User: The surface this nanobody covers is mostly helical, with neighbouring loops and short stretches of strand, on a bacterial SpoU-type tRNA/rRNA methyltransferase domain-containing protein.

Target: MLKLNARQLRTTEPDREVVKGIKKNPIYIILDNVLDTYNVGAIFRLCDAAAARKIYLCGATETPPNPKIKKASVSTWKWVDWEYAETAVSAIARLKAQNSQLKTDSPQAEKFKIVAVEQGKGSIDIKNFKPTYPLALVVGNETYGVSQEVLKIVDEIVELPMFGVNKSLNCMVACGIVLYKILELKN

Starting nanobody: QVQLVESGGGLVQPGGSLRLSCAASGFSLSNSAPTWVRQAPGKGPEWIADIYGSKSRVRDDSTKGRFTISRDNAKNTLYLQMTSLKPEDTALYYCTAFEFPDTILYGGSFYRGPGTQVTVSS

Backbone model:
Amino acid sequence: MLKLNARQLRTTEPDREVVKGIKKNPIYIILDNVLDTYNVGAIFRLCDAAAARKIYLCGATETPPNPKIKKASVSTWKWVDWEYAETAVSAIARLKAQNSQLKTDSPQAEKFKIVAVEQGKGSIDIKNFKPTYPLALVVGNETYGVSQEVLKIVDEIVELPMFGVNKSLNCMVACGIVLYKILELKN
Amino acid sequence: QVQLVESGGGLVQPGGSLRLSCAASGFSLSNSAPTWVRQAPGKGPEWIADIYGSKSRVRDDSTKGRFTISRDNAKNTLYLQMTSLKPEDTALYYCTAFEFPDTILYGGSFYRGPGTQVTVSS
């Protein structure tokens, strides 16, 4: 497998045939008003590393091309698949619609799980989380978290227990921890 | 009983126009996130447009401003206005809706209609 370091990626794009040959995991990421372009760019890097299928950039989330996203993502935005949605609810609806089964010749139904990374009532500790696939992870605003309208429609809320004084964790860091826990459980 | 029923498809010449309707019953479209999706033979589903609250979006890369989504809450009906139709717009068009639950954490209900065929041909 051909790998490129950060300096090479700032000046060189990977071969399109190599990118097409990457086996994508059935995992989607939804950014619910993630405002800091560093966090957006870092999540692009996470999606490249984890071979996530697609990123939805929702609401007030900045989109490529943006110089700060280019820098923070190490240009991974160029080959990580992404699209914009006016709200995270709309992104969820698109995912459900595109993955819904027409009742014709399909032998199996596919259930698409929407999972919020958030703390609060009804959340489960990450150690008890049992992912099913395909799934989408929703990552919330740096200040307000995942929007209330989204929390109403997600299938699960997964939280990272906090053992120190600080009660909040950077959304990109939380996304990375949950994403790689999910990959570990997938086998 | 919940239903989504599309209508307004048919055979149309290139350059023509069609208005698709999706009538919802058993739930309120205003308390949902409805979408239009199309699926051409041998292709996967393609999202076309969505509307939620006062915000809407139509896919620009495939429709290039030729399609408009709207909703009439009083009639509980979703619309897709299509103009300047091309042969590549030929597909089964269906609406979906993701209804919001009354309670947190049990997910929304997802509904899909049977679709209406749009065929663009000389």

How should I read the replacements made in the nanobody?

Model: Each variant is built on the running best and compared with it. Structures and binding effects alike are computed estimates, untested by experiment. Numbering is sequential along each chain and follows no antibody scheme.

User: Does Phe110 to Tyr, in CDR3, leave binding unchanged?

Model: No, predicted binding falls sharply. Phe110 rests against the target's Lys96, Ala97 and Ser100, whereas the tyrosine variant has no reliable modelled placement. The added hydroxyl may be hard to accommodate there. Phenylalanine stays.

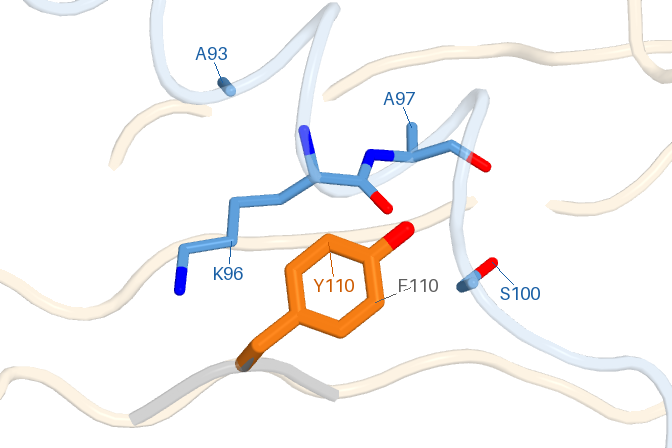
Phe110 to Tyr, overlaid on the earlier design's pose, with the old side chain gray, the new one orange and target Ala93, Lys96, Ala97 and Ser100 blue. In every panel, a dashed line is a polar contact in that particular model; the discussion ignores those that don't recur across predictions.

User: Can Thr35 to Tyr, in CDR1, be regarded as beneficial?

Model: No, it is predicted to be highly detrimental. Thr35 sits against Ala93 on a target helix, and with tyrosine the complex becomes uncertain. A large ring probably cannot fit so near the helix, so threonine remains.

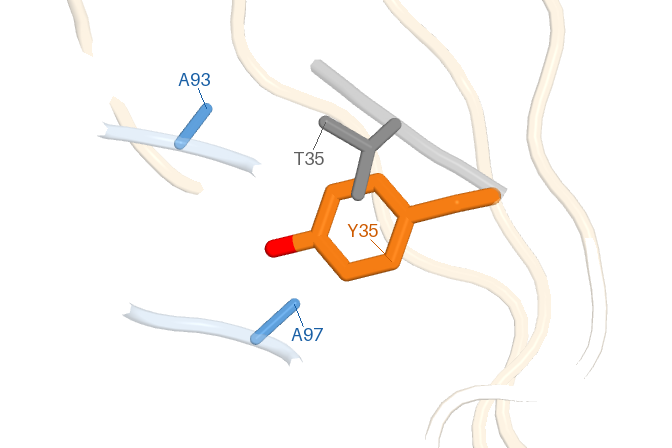
Thr35 to Tyr, beside target Ala93 and Ala97.

User: How does the Tyr106 to Ala variant, in CDR3, fare against the running best?

Model: It fares better in the predictions and becomes the running best. Tyrosine only grazes target Lys152 and Val154, and alanine just brushes Lys152. These contacts do not explain the gain, though shedding a little-used ring might help the loop settle.

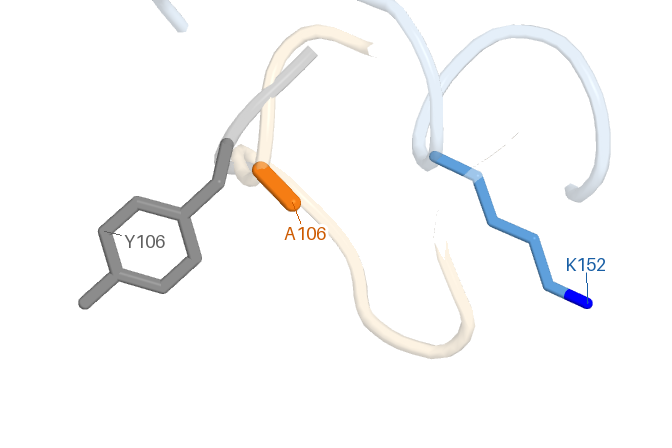
Tyr106 to Ala, with target Lys152.

User: Does Gly107 to His, next along the loop, leave binding unchanged?

Model: No, modelled binding drops steeply. Gly107 lightly touches the target from Lys152 to Asp155, and histidine leaves no dependable bound arrangement. The loop may need glycine's small size or backbone freedom. Glycine is kept.

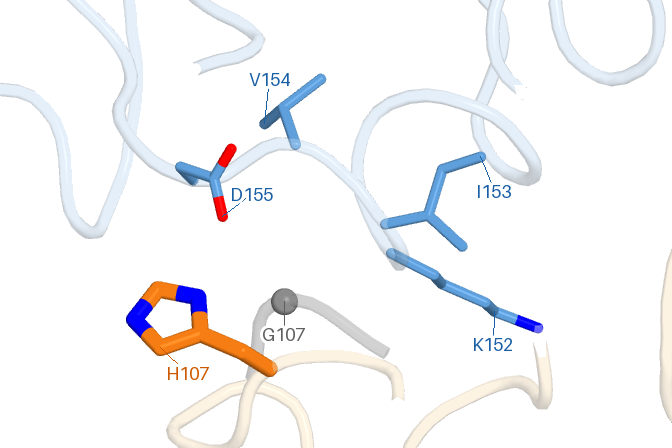
Gly107 to His, alongside target Lys152, Ile153, Val154 and Asp155.

User: Is Asp50 to Phe, in CDR2, beneficial for engaging the target?

Model: No, it is expected to do considerable harm, and aspartate stays. Asp50 forms a salt bridge with target Arg94, while the variant cannot be placed with confidence. Losing the charge and adding bulk could both contribute.

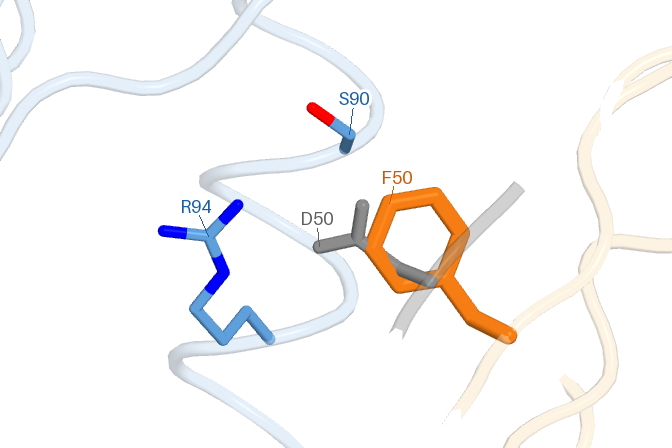
Asp50 to Phe, near target Ser90 and Arg94.

User: Briefly, how does Tyr52 to Glu, also in CDR2, compare?

Model: It fares about equally in the predictions, so tyrosine remains. The ring lies against target Thr87 and Val89; glutamate keeps the Val89 contact and hydrogen-bonds to Thr87. Elsewhere, nanobody Arg112 stops packing against target Gln101. The new bond may offset the lost packing.

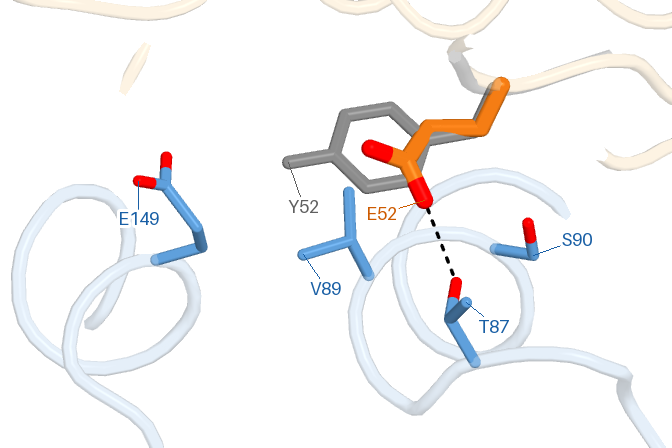
Tyr52 to Glu, among target Thr87, Val89, Ser90 and Glu149.

User: Does binding stay the same with Phe98 to Leu, in CDR3?

Model: No, predicted binding rises greatly, making this the running best. Phenylalanine contacts target Ile92, Lys96 and Ile153. Leucine keeps the first two and trades Ile153 for Ala93, while nanobody Phe100 gains contact with target Glu149. A smaller, nonaromatic side chain probably fits this helix more comfortably.

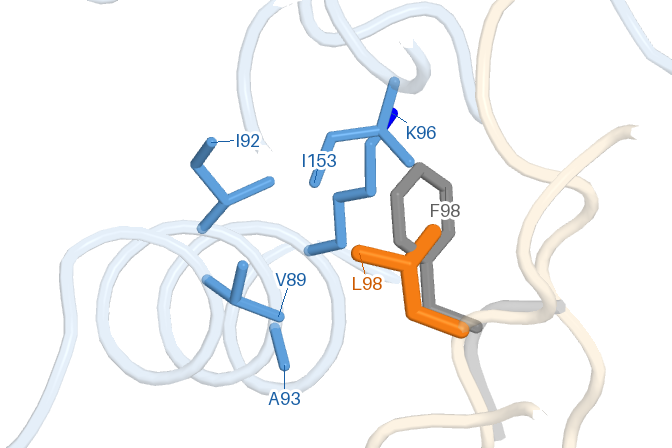
Phe98 to Leu, with target Val89, Ile92, Ala93, Lys96 and Ile153.

User: Can Asp50 to Ala be counted as helpful?

Model: No, the computed effect is strongly detrimental, and aspartate is retained. Alanine gives up the salt bridge to target Arg94 and makes no lasting contact. Nanobody Trp47 also loses its backbone hydrogen bond with target Gln98, and nanobody Tyr52 loses its hydrogen bond and packing with target Glu149.

New contacts, from nanobody Thr35 and Val37 to target Ala97 and from nanobody Pro101 to target Ile153, do not compensate. Since both small and large uncharged replacements fare badly, the charge pair is probably what matters.

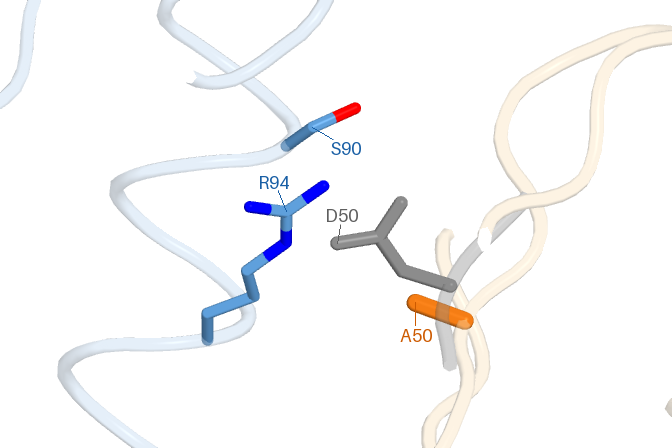
Asp50 to Ala, near target Ser90 and Arg94.

User: How does Phe100 to Ile, in CDR3, fare?

Model: It is predicted to fare better and becomes the running best. Phenylalanine reaches target Val89, Glu149, Lys152 and Ile153; isoleucine keeps only Lys152 and Ile153. Nanobody Thr35 gains contact with target Ala97, while nanobody Tyr52 loses its hydrogen bond and packing with target Glu149. The contacts alone do not account for the improvement, but a compact side chain may seat the loop better.

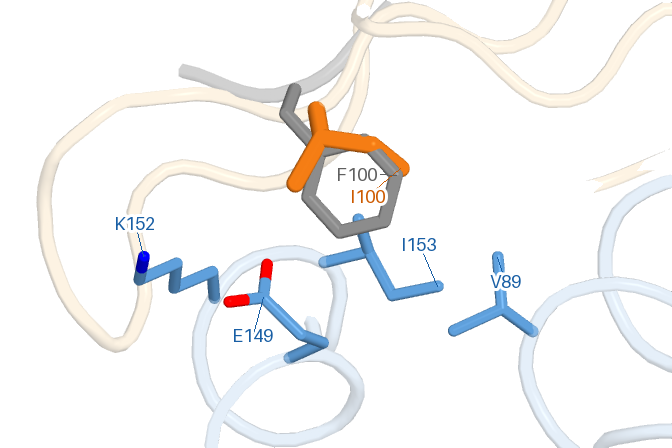
Phe100 to Ile, with target Val89, Glu149, Lys152 and Ile153.

User: Does Pro101 to Tyr, its neighbour, leave binding unchanged?

Model: Yes, predicted binding is roughly unchanged, so proline stays. Proline packs against target Lys152, which tyrosine only skims. Nanobody Asp102 gains a salt bridge to that lysine, nanobody Leu105 meets target Val154, and nanobody Leu98 shifts from target Ile92 to Ile153. Gains and losses seem to cancel.

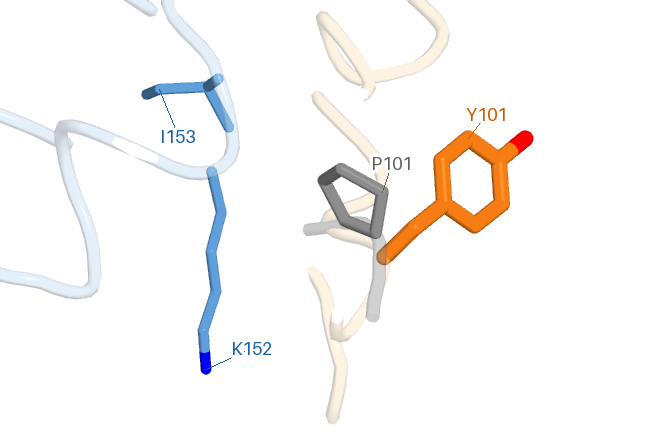
Pro101 to Tyr, beside target Lys152 and Ile153.

User: Can Leu98 to Ile be regarded as beneficial?

Model: No, it is essentially inconsequential in the predictions, and leucine remains. Both isomers contact target Ile92, Ala93 and Lys96, although nanobody Ile100 loses its packing against target Lys152 and Ile153. Either medium-sized aliphatic side chain appears to suit the site.

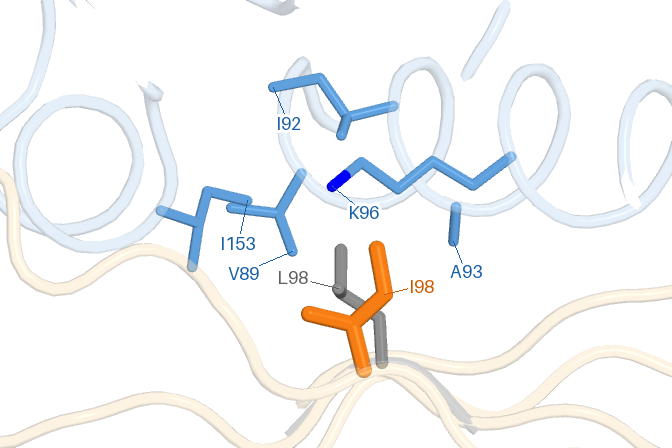
Leu98 to Ile, with target Val89, Ile92, Ala93, Lys96 and Ile153.

User: How does Thr35 to Asn compare with the running best?

Model: It is expected to fare about equally, so threonine stays. Both lie against target Ala97, though nanobody Trp47 loses its hydrogen bonds with target Glu83 and Gln98. Taken with the tyrosine variant, this suggests that modest size matters more than exact shape.

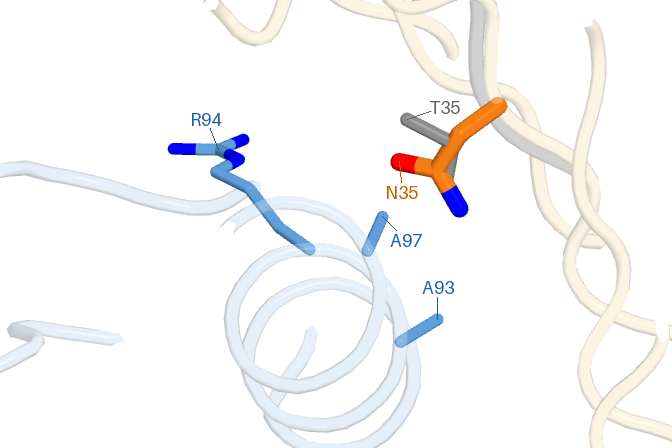
Thr35 to Asn, beside target Ala93, Arg94 and Ala97.

User: Is binding unchanged by Arg59 to Lys, in CDR2?

Model: Yes, computed binding is much the same. Arginine only brushes target Gln98, and lysine has no persistent contact. Nanobody Trp47 loses its backbone hydrogen bond with that glutamine at little apparent cost. The position seems peripheral, and arginine is kept.

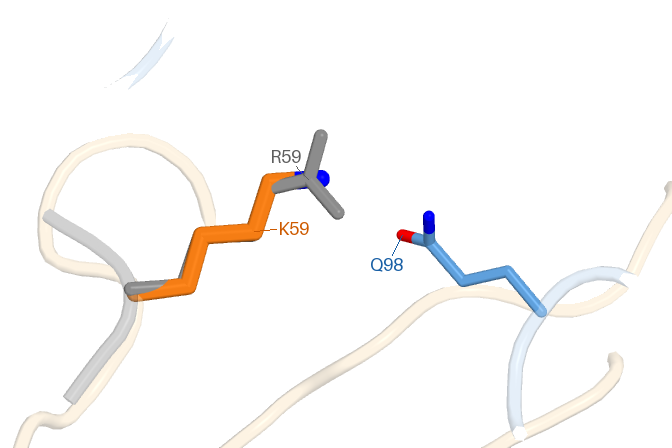
Arg59 to Lys, near target Gln98.

User: Can Ser56 to Arg, in the same loop, be called an advantage?

Model: No, its predicted effect is negligible, and serine remains. Both residues merely graze target Glu86. The added positive charge forms no salt bridge with it, which may be why little changes.

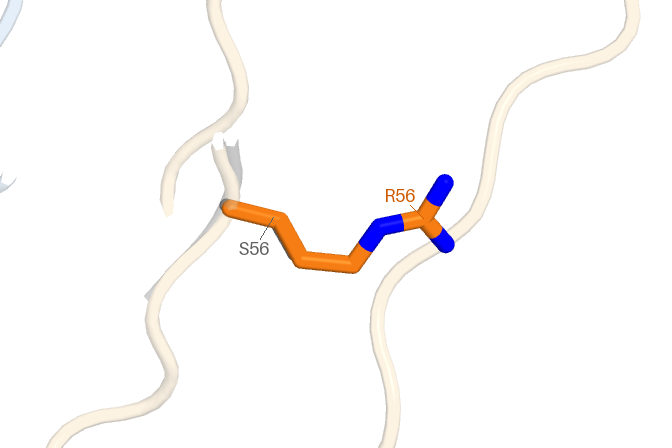
Ser56 to Arg, with no target residue near enough to be drawn.

User: How does Thr96 to Ser, in CDR3, fare?

Model: It fares about equally in the predictions, so threonine stays. Threonine sits against target Ala97, which serine scarcely reaches. The extra methyl group apparently contributes little.

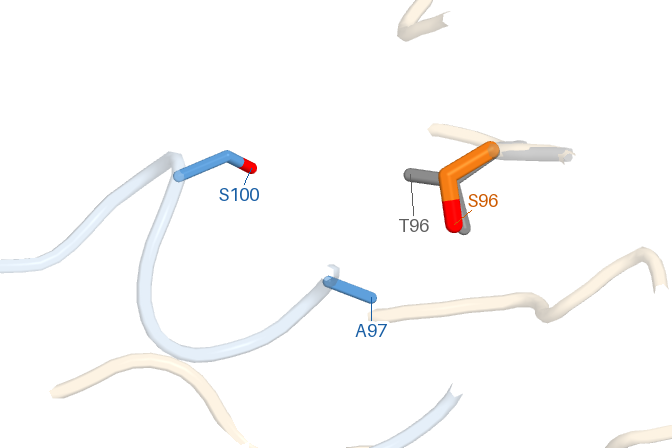
Thr96 to Ser, beside target Ala97 and Ser100.

User: Which design is best overall?

Model: The one carrying Tyr106 to Ala, Phe98 to Leu and Phe100 to Ile. It is predicted to bind far better than the start, and its interface is modelled with confidence.

Final nanobody: QVQLVESGGGLVQPGGSLRLSCAASGFSLSNSAPTWVRQAPGKGPEWIADIYGSKSRVRDDSTKGRFTISRDNAKNTLYLQMTSLKPEDTALYYCTALEIPDTILAGGSFYRGPGTQVTVSS

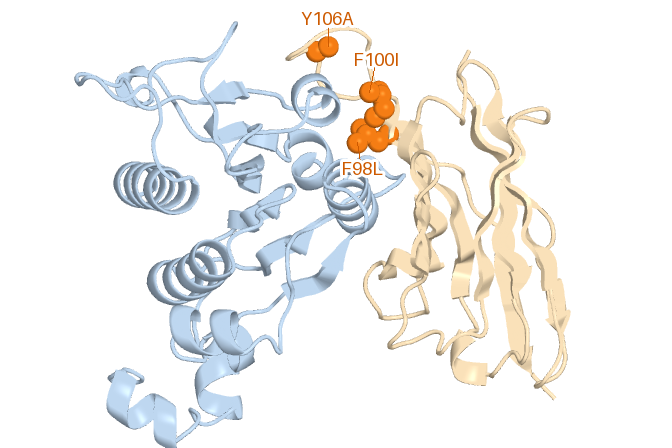
The whole final complex, with the target pale blue, the nanobody pale orange and side chains that differ from the start as orange spheres.

User: What does this target want from a binder?

Model: The predictions favor medium-sized aliphatic side chains against its helices: leucine or isoleucine at nanobody position 98, facing target Ile92, Ala93 and Lys96, and isoleucine at position 100, facing target Lys152 and Ile153. They also favor nanobody Asp50 paired with target Arg94, and nanobody Phe110 against target Lys96, Ala97 and Ser100.

Within CDR3, they prefer alanine to tyrosine at 106 and glycine to histidine at 107. In the final model, nanobody Leu105 and Gly107 form backbone hydrogen bonds with target Leu151 and Lys152, respectively. Nanobody Trp47 lies against target Arg94 and Gln98, and nanobody Arg57 forms a salt bridge with target Glu86, though no variant tests either residue.

Nanobody positions 52, 56, 59, 96 and 101 tolerate the replacements tried without a predicted gain. The predictions favor avoiding a bulky residue at 35 or 107, an uncharged one at 50, phenylalanine at 98 or 100, and a hydroxyl on the ring at 110.